The starting design is a nanobody modelled against a polymerase beta nucleotidyltransferase domain-containing protein from Candidatus Atribacteria bacterium RBG_16_35_8. All structures and binding effects here are computed, not measured.

Target: MKATAVYKKREEEILDKIVSLLKEDIKPNRILLFGSRAVGKYNPGSDFDIAVDGKKIDVRRMRELKEKLEEVLGLHKVDIIFLESVDKEFENIILRRGKILYERCT

Starting design: QVQLVESGGGLVQPGGSLRLSCAASGFDFSDYAMNWYRQVPGQGLEWVTSIFITGTTDYADSVKGRFTVSRDNPKSTVSLQMNSLKPEDTGVYYCMAKRYGPDPEEHWGQGTQVTVSS

Structure prediction before any mutation:
């Protein structure tokens, strides 16, 4: 297996873990990947930039969530934002350039 | 030409199992979330399960623990393993592919009949 294929498989595994934790913990309407990874212009060390369409959680809960995420992410870093907390222009950029990783169907 | 073709439906006794399959063509399968819906006699269309591009799954409460969805991106197929079938699972099962973003797309199959009866 080539190094590129192994790296892509690992990225998908990391994203699945992120989505699973966020889905259960926050119960969001949508989870999106944005930033360099979403547009394919990234390197192995790039952050995972994640946007949540859902109710913003308080600072204490966010710290607890990030601690759980760090346990599964190893050396990678995740940046989580809530769409309700960003200005309209940035929200539009995320929605245009991002990838939907999860959407609640109920 | 976009096409979704379901197969694997049939008649089965209560408690039995079926495996549905949905073969996709004419689009980049790996960019789409895949969904199963069912039309139950005398009722509207009901969401059953979804599998997203990362492999994350979600299930309606009525099927959780009994049904398992999976996808095979190289083969452009999604499958639904249905165990412990009940008469209330009877219906026409539809495969649906959905892409999000500025140009969202939905594609529907024609459905496959599942009948759970003595």
């Amino acid at each position: 297996m080539k190094a590129t294929a192994v790296y892509k498989k690992r990225e998908e595994e990391i994203l699945d873990k992120i989505v699973s934790l966020l889905k259960e913990d926050i119960k969001p309407n949508r989870i999106l990947l944005f930033g360099s990874r979403a547009v394919g212009k990234y390197n192995p060390g790039s952050d995972f930039d994640i946007a949540v369409d859902g109710k913003k959680i308080d600072v204490r809960r966010m710290r607890e969530l990030k601690e759980k995420l760090e346990e599964v992410l190893g050396l990678h870093k995740v940046d989580i934002i809530f769409l309700e907390s960003v200005d309209k222009e940035f929200e539009n950029i995320i929605l245009r350039r991002g990838k939907i990783l999860y959407e609640r169907c109920t | 030409q976009v096409q979704l073709v379901e197969s694997g439906g049939g008649l089965v006794q209560p408690g039995g199992s079926l495996r549905l399959s949905c073969a996709a063509s004419g689009f980049d399968f790996s960019d789409y979330a895949m969904n199963w819906y069912r039309q139950v006699p005398g009722q509207g269309l009901e969401w059953v399960t979804s599998i997203f591009i990362t492999g994350t799954t979600d299930y309606a409460d009525s099927v959780k623990g009994r049904f398992t969805v999976s996808r095979d991106n190289p083969k452009s197929t999604v499958s639904l393993q249905m165990n412990s079938l009940k008469p209330e699972d009877t219906g026409v099962y539809y495969c649906m592919a959905k892409r999000y973003g500025p140009d969202p797309e939905e594609h529907w199959g024609q459905g496959t009949q599942v009948t759970v009866s003595s």

Numbering is sequential along each chain, without an antibody scheme. In the binder's CDR2, Phe52 rests on target Tyr102 and Glu103, Thr56 hydrogen-bonds to target Asp16, and Thr57 and Asp58 engage target Lys23. From CDR3, Lys98 and Tyr100 meet the target strand bearing Ile100 and Glu103, while framework Trp47 lies against the target's tail. Each round applies swaps to the binder's parent sequence, the best design so far.

## Round 1

Problem: What does Y100S do to predicted binding?

Solution: It strengthens it greatly, and the swap is kept. In CDR3, Tyr100 touches target Ile100 and hydrogen-bonds to target Glu103. Serine gives up Glu103 but gains hydrogen bonds to Ile100's backbone, one from its own backbone. The smaller side chain probably lets the loop settle against the strand.

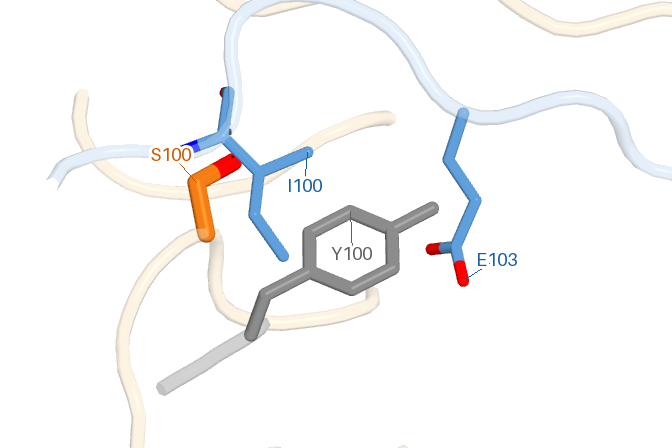
Y100S beside target Ile100 and Glu103, with the old side chain gray, the new one orange and the target blue. The close-ups each come from a single predicted structure, whose polar contacts are dashed; the description keeps to bonds found in a majority of the models.

## Round 2

Problem: Tell me whether K98L/S100Y leaves predicted binding better or worse than the parent sequence's.

Solution: Much worse, with no reliable pose. Leucine cannot replace binder Lys98's salt bridge to target Glu103, and the returning tyrosine may undo Ser100's close approach.

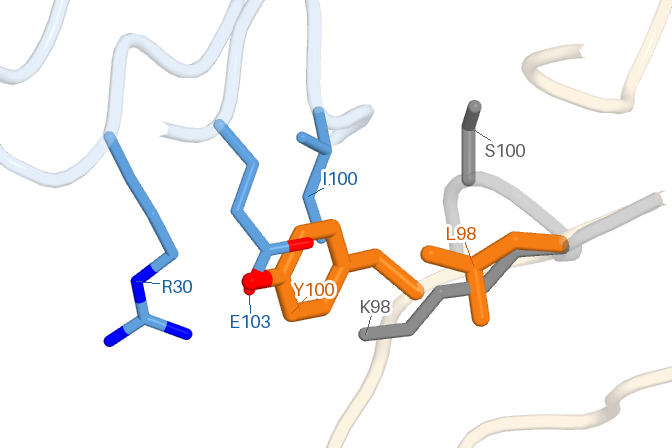
K98L/S100Y overlaid on the earlier pose, near target Arg30, Ile100 and Glu103.

## Round 3

Problem: Assess whether I53L/D58N damages predicted binding.

Solution: It does. Binder residue 53 shifts from target Leu101 to Lys99. Neutral Asn58 still touches target Tyr102 but loses aspartate's hydrogen bond to it and the salt bridge to target Lys23. New CDR3 bonds to target Leu95 apparently cannot compensate.

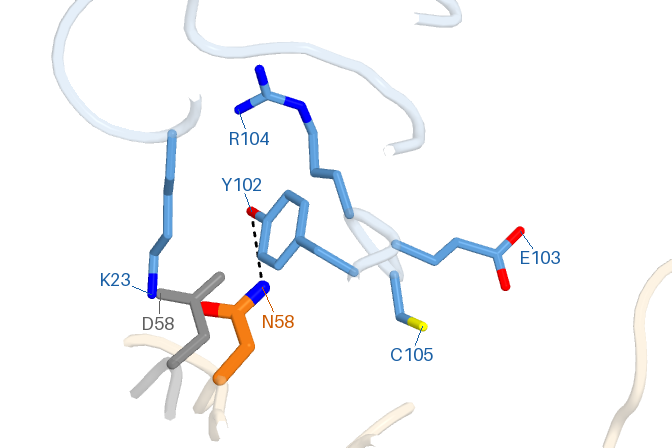
D58N beside target Lys23 and Tyr102.

## Round 4

Problem: What is T56D expected to do to binding?

Solution: It weakens it sharply, leaving the placement uncertain. Binder Thr56 hydrogen-bonds to target Asp16 and touches target Val19. Aspartate here would put two negative charges together, a likely source of repulsion.

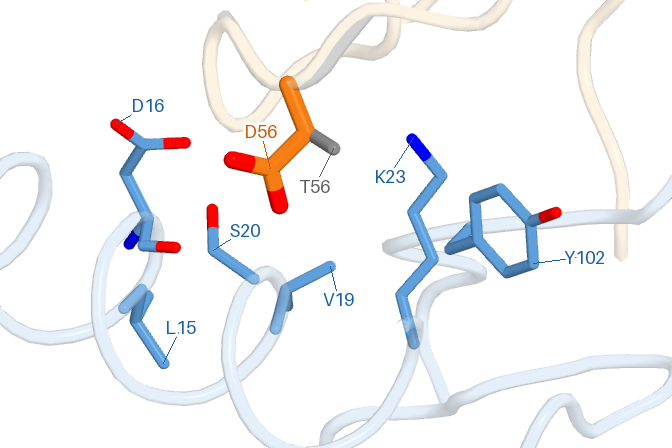
T56D overlaid on the earlier pose, near target Asp16 and Val19.

## Round 5

Problem: Tell me whether S50R/F52Y makes modelled binding better or worse.

Solution: Far worse, and no convincing complex emerges. Binder Ser50 grazes target Cys105, while Phe52 lies across target Leu101, Tyr102 and Glu103. Both replacements add bulk and may crowd this part of CDR2.

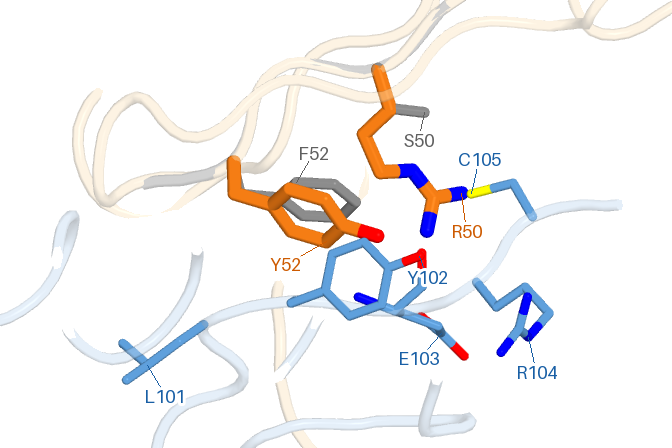
S50R/F52Y overlaid on the earlier pose, near target Tyr102, Glu103 and Cys105.

## Round 6

Problem: Assess whether G55V/D58W harms predicted binding.

Solution: It does, severely, with no dependable pose. Binder Gly55 only brushes target Asp16, but valine could strain the CDR2 turn. Tryptophan is bulky and lacks the charge that pairs Asp58 with target Lys23.

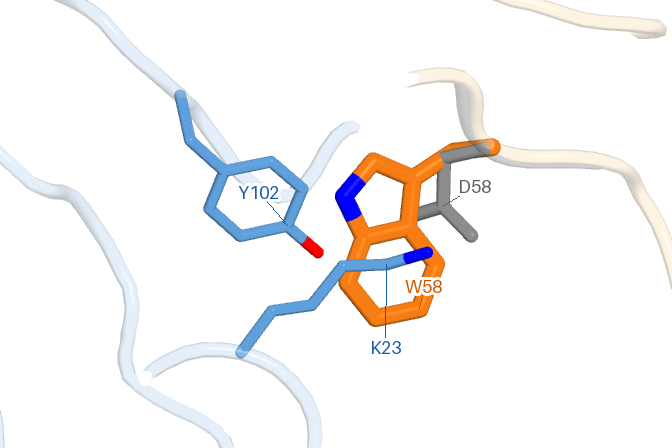
D58W overlaid on the earlier pose, near target Lys23 and Tyr102.

## Round 7

Problem: What does G55N/S100L do to predicted binding?

Solution: It weakens it greatly. Binder Asn55, like glycine, scarcely meets target Asp16. Binder Leu100 touches target Leu32, Gly98 and Ile100 but loses serine's hydrogen bonds, possibly a poor trade, though neither swap is isolated.

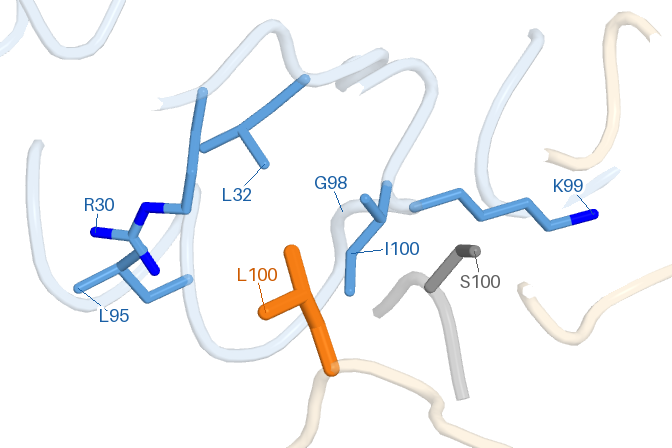
S100L near target Leu32, Gly98 and Ile100, with the old binder overlaid on the new pose.

## Round 8

Problem: Tell me whether F52H/S100T leaves computed binding better or worse.

Solution: Much worse, and the pose is doubtful. Histidine offers the target strand a more polar ring than binder Phe52. Threonine keeps Ser100's hydroxyl, but its extra methyl may obstruct the approach to target Ile100.

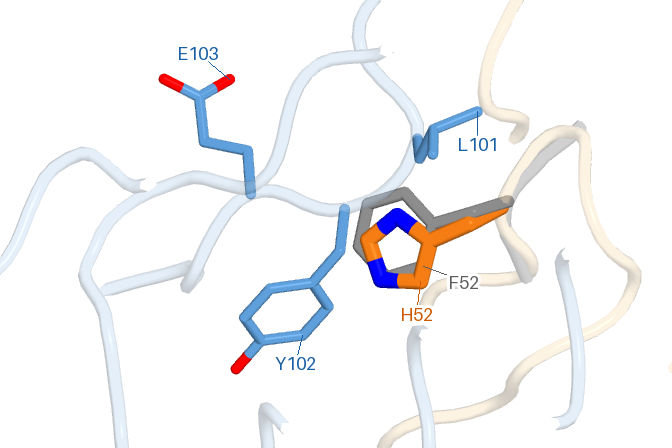
F52H beside target Leu101, Tyr102 and Glu103.

## Round 9

Problem: Assess whether F52N/D58V hurts predicted binding.

Solution: It does, badly, with no trustworthy placement. The binder loses both its ring against the target strand and its charge opposite target Lys23, and either loss could matter.

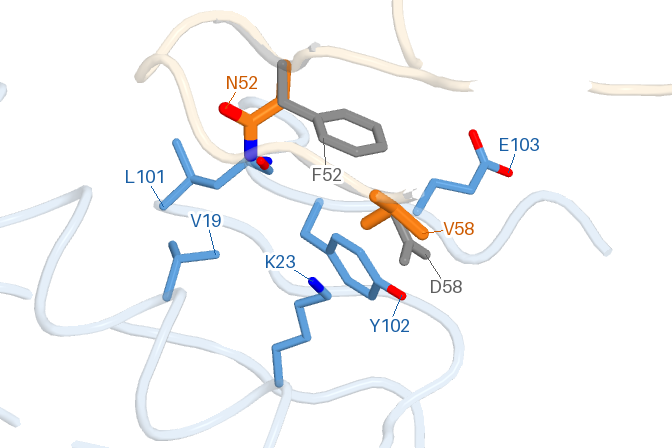
F52N/D58V overlaid on the earlier pose, near target Lys23, Tyr102 and Glu103.

## Round 10

Problem: What does F52Y/T57N do to modelled binding?

Solution: It weakens it sharply. Binder Tyr52 stays on the strand and adds a hydrogen bond to target Glu103's backbone. However, Asn57 loses threonine's backbone bond to target Lys23, and binder Asp58 loses its salt bridge and hydrogen bond, suggesting that this end of CDR2 loosens.

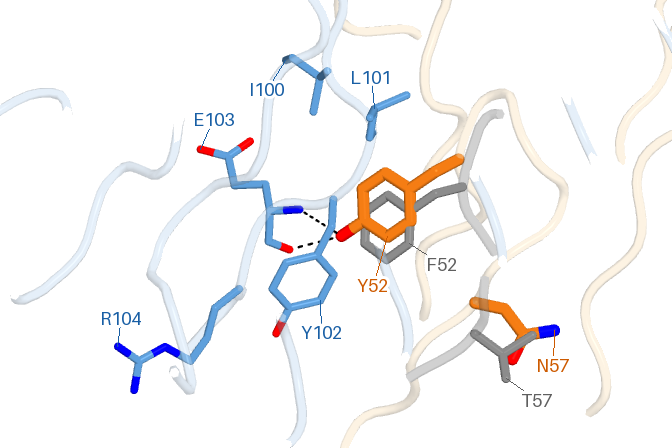
F52Y/T57N with target Leu101, Tyr102 and Glu103.

## Round 11

Problem: Tell me whether T54V/K98L makes predicted binding better or worse.

Solution: Far worse, without a credible pose. Binder Thr54 sits against helical target residues Leu15 and Asp16, and valine removes its hydroxyl. Leucine again removes Lys98's pairing with target Glu103. Both nonpolar replacements may suit their acidic neighbors poorly.

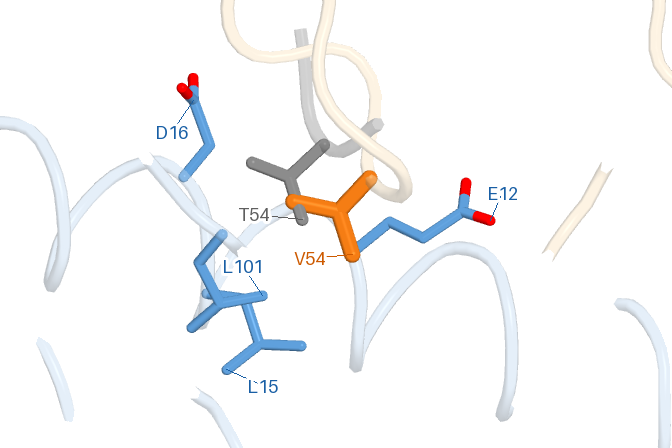
T54V beside target Glu12, Leu15 and Asp16.

## Round 12

Problem: Assess whether N35V/P102I damages predicted binding.

Solution: It doesn't; predicted binding improves, and both swaps join the parent sequence. In CDR1, Val35 gives up asparagine's faint contact with target Cys105. In CDR3, Pro102's contact with target Arg96 gives way to Ile102 nestling against target Leu95, with a backbone hydrogen bond. Isoleucine has the backbone NH that proline lacks, which may help, although the swaps are not separated. The gain comes despite binder Asp58 losing its salt bridge.

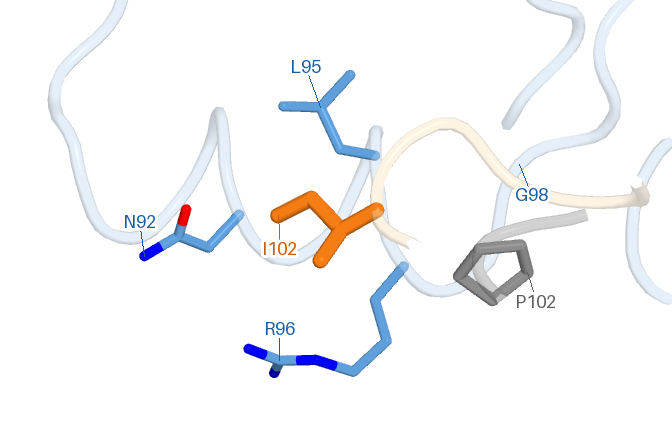
P102I beside target Asn92, Leu95 and Arg96.

## Round 13

Problem: What does F52Y/G101T do to predicted binding?

Solution: It weakens it. Binder Tyr52 again bonds to target Glu103's backbone but leaves target Ile100. Binder Thr101 loses glycine's backbone bonds to target Arg30 and Leu95, perhaps because the loop needs glycine's flexibility. Restored CDR2 bonds to target Lys23 do not rescue it.

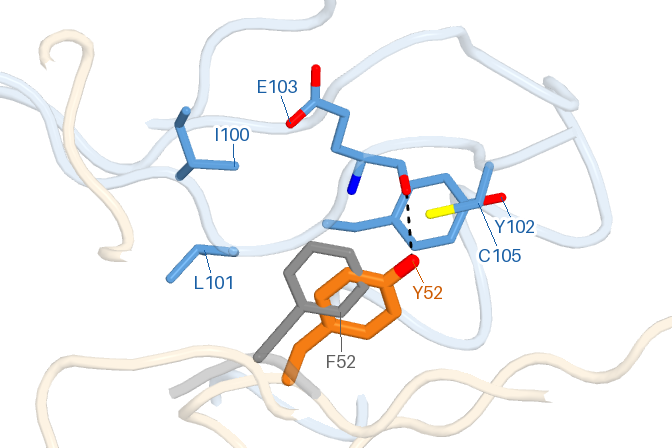
F52Y beside target Ile100, Tyr102 and Glu103.

## Round 14

Problem: Tell me whether F52I/R99H leaves expected binding better or worse.

Solution: Much worse, with the binder's position unresolved. Isoleucine lacks Phe52's flat ring. Histidine may ease binder Arg99's like-charge encounter with target Lys99, but is probably too short to keep its bonds to the backbone of target Ala38 and Arg97.

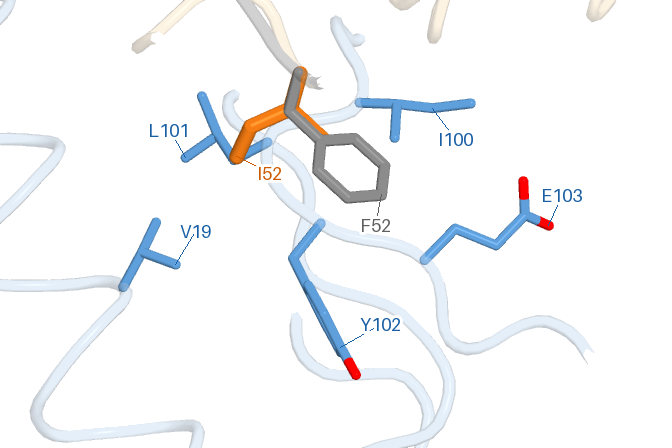
F52I overlaid on the earlier pose, near target Ile100, Leu101, Tyr102 and Glu103.

## Round 15

Problem: Assess whether T56S/D103T harms predicted binding.

Solution: It doesn't; predicted binding improves greatly, and both swaps are kept. Binder Ser56 loses threonine's hydrogen bond to target Asp16, while binder Thr54 picks one up and also reaches target Glu12. Binder residue 103, in CDR3, has no lasting target contact before or after. CDR2 may sit better on the helix, but the contacts do not fully explain so large a gain.

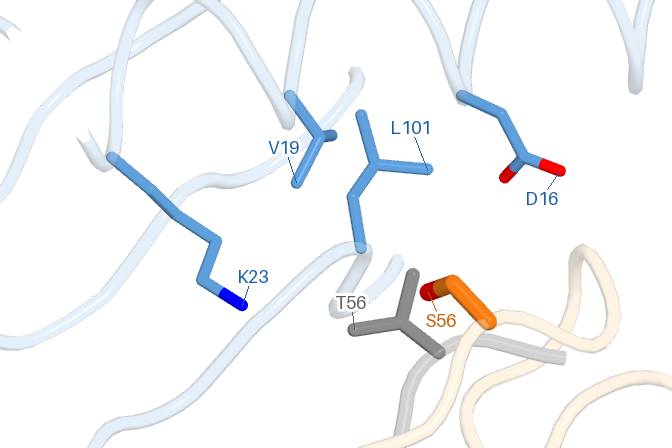
T56S beside target Asp16, Val19 and Leu101.

## Round 16

Problem: What does K98H/G101L do to computed binding?

Solution: It weakens it severely, and no firm pose is found. Histidine is shorter than binder Lys98 and mostly neutral, a poor partner for target Glu103. Leucine may crowd the spot where binder Gly101 bonds to target Leu95's backbone.

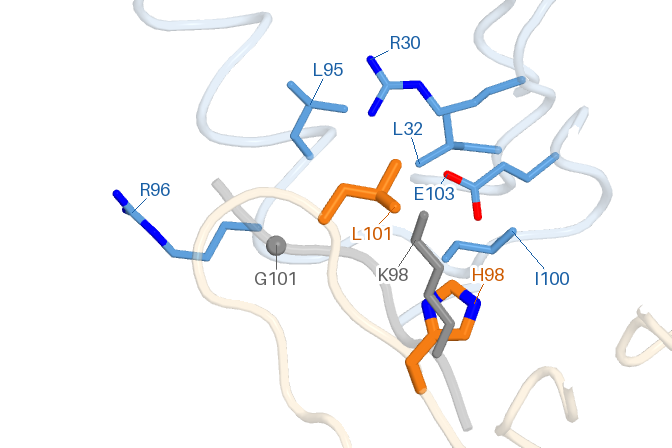
K98H/G101L near target Leu95, Ile100 and Glu103.

## Round 17

Problem: Tell me whether T54R makes predicted binding better or worse.

Solution: Far worse. Binder Arg54 keeps touching target Leu15 and forms a salt bridge with target Glu11, but loses threonine's Glu12 contact and Asp16 hydrogen bond. A short side chain seems to fit this helix better than a long, charged one.

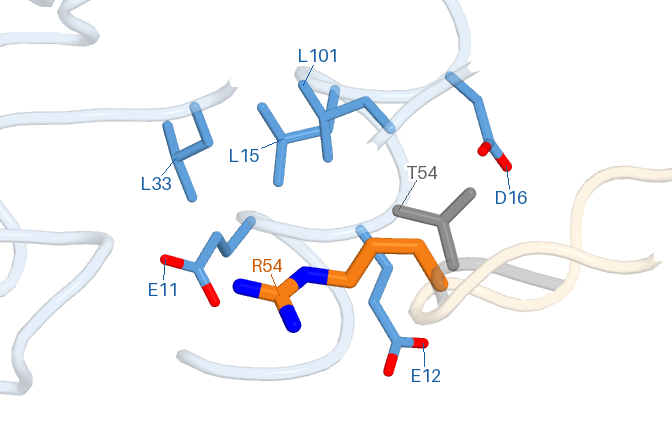
T54R beside target Glu11, Glu12, Leu15 and Asp16.

## Round 18

Problem: Assess whether S100Y damages predicted binding.

Solution: It does, heavily. Binder Tyr100 hydrogen-bonds to target Arg30 and Glu103 and touches target Leu32 and Ile100, but loses serine's bond to target Leu95's backbone. Binder Thr54 and Ile102 also lose helix contacts, suggesting that the bulky ring displaces the nanobody.

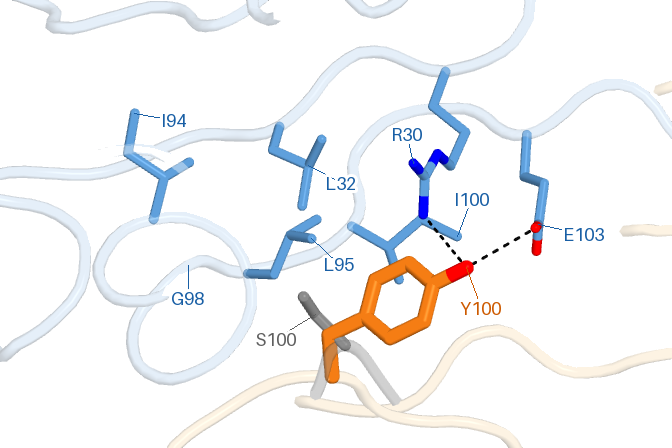
S100Y beside target Arg30, Leu95, Ile100 and Glu103.

## What the target wants

The best design comes from round 15 and carries N35V/T56S/Y100S/P102I/D103T. It has a confidently modelled interface and is predicted to bind far better than the start.

Final design: QVQLVESGGGLVQPGGSLRLSCAASGFDFSDYAMVWYRQVPGQGLEWVTSIFITGSTDYADSVKGRFTVSRDNPKSTVSLQMNSLKPEDTGVYYCMAKRSGITPEEHWGQGTQVTVSS

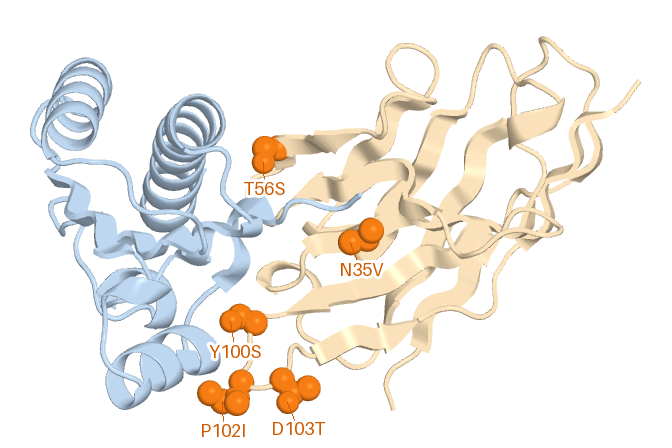
The final complex, with the target pale blue, the binder pale orange and changed side chains as orange spheres.

The predictions favor a binder that covers the target strand from Lys99 to Glu103. Phe52 and Ile53 supply hydrophobic surface there, Lys98 pairs with target Glu103, and Asp31 pairs with target Lys99, while Trp47 covers the tail. Every variant replacing Phe52 or Lys98 fares worse, though each carries a second swap.

Against the helices, the predictions favor small residues: binder Thr54 bonding to target Asp16, Ser56 nearby, and Ser100 and Gly101 bonding to target Leu95's backbone, followed by Ile102 against target Asn92. Single swaps argue most clearly against tyrosine at binder position 100, arginine at 54 and aspartate at 56. At 54 and 100, a long side chain's new contacts appear not to repay the loss of a close fit.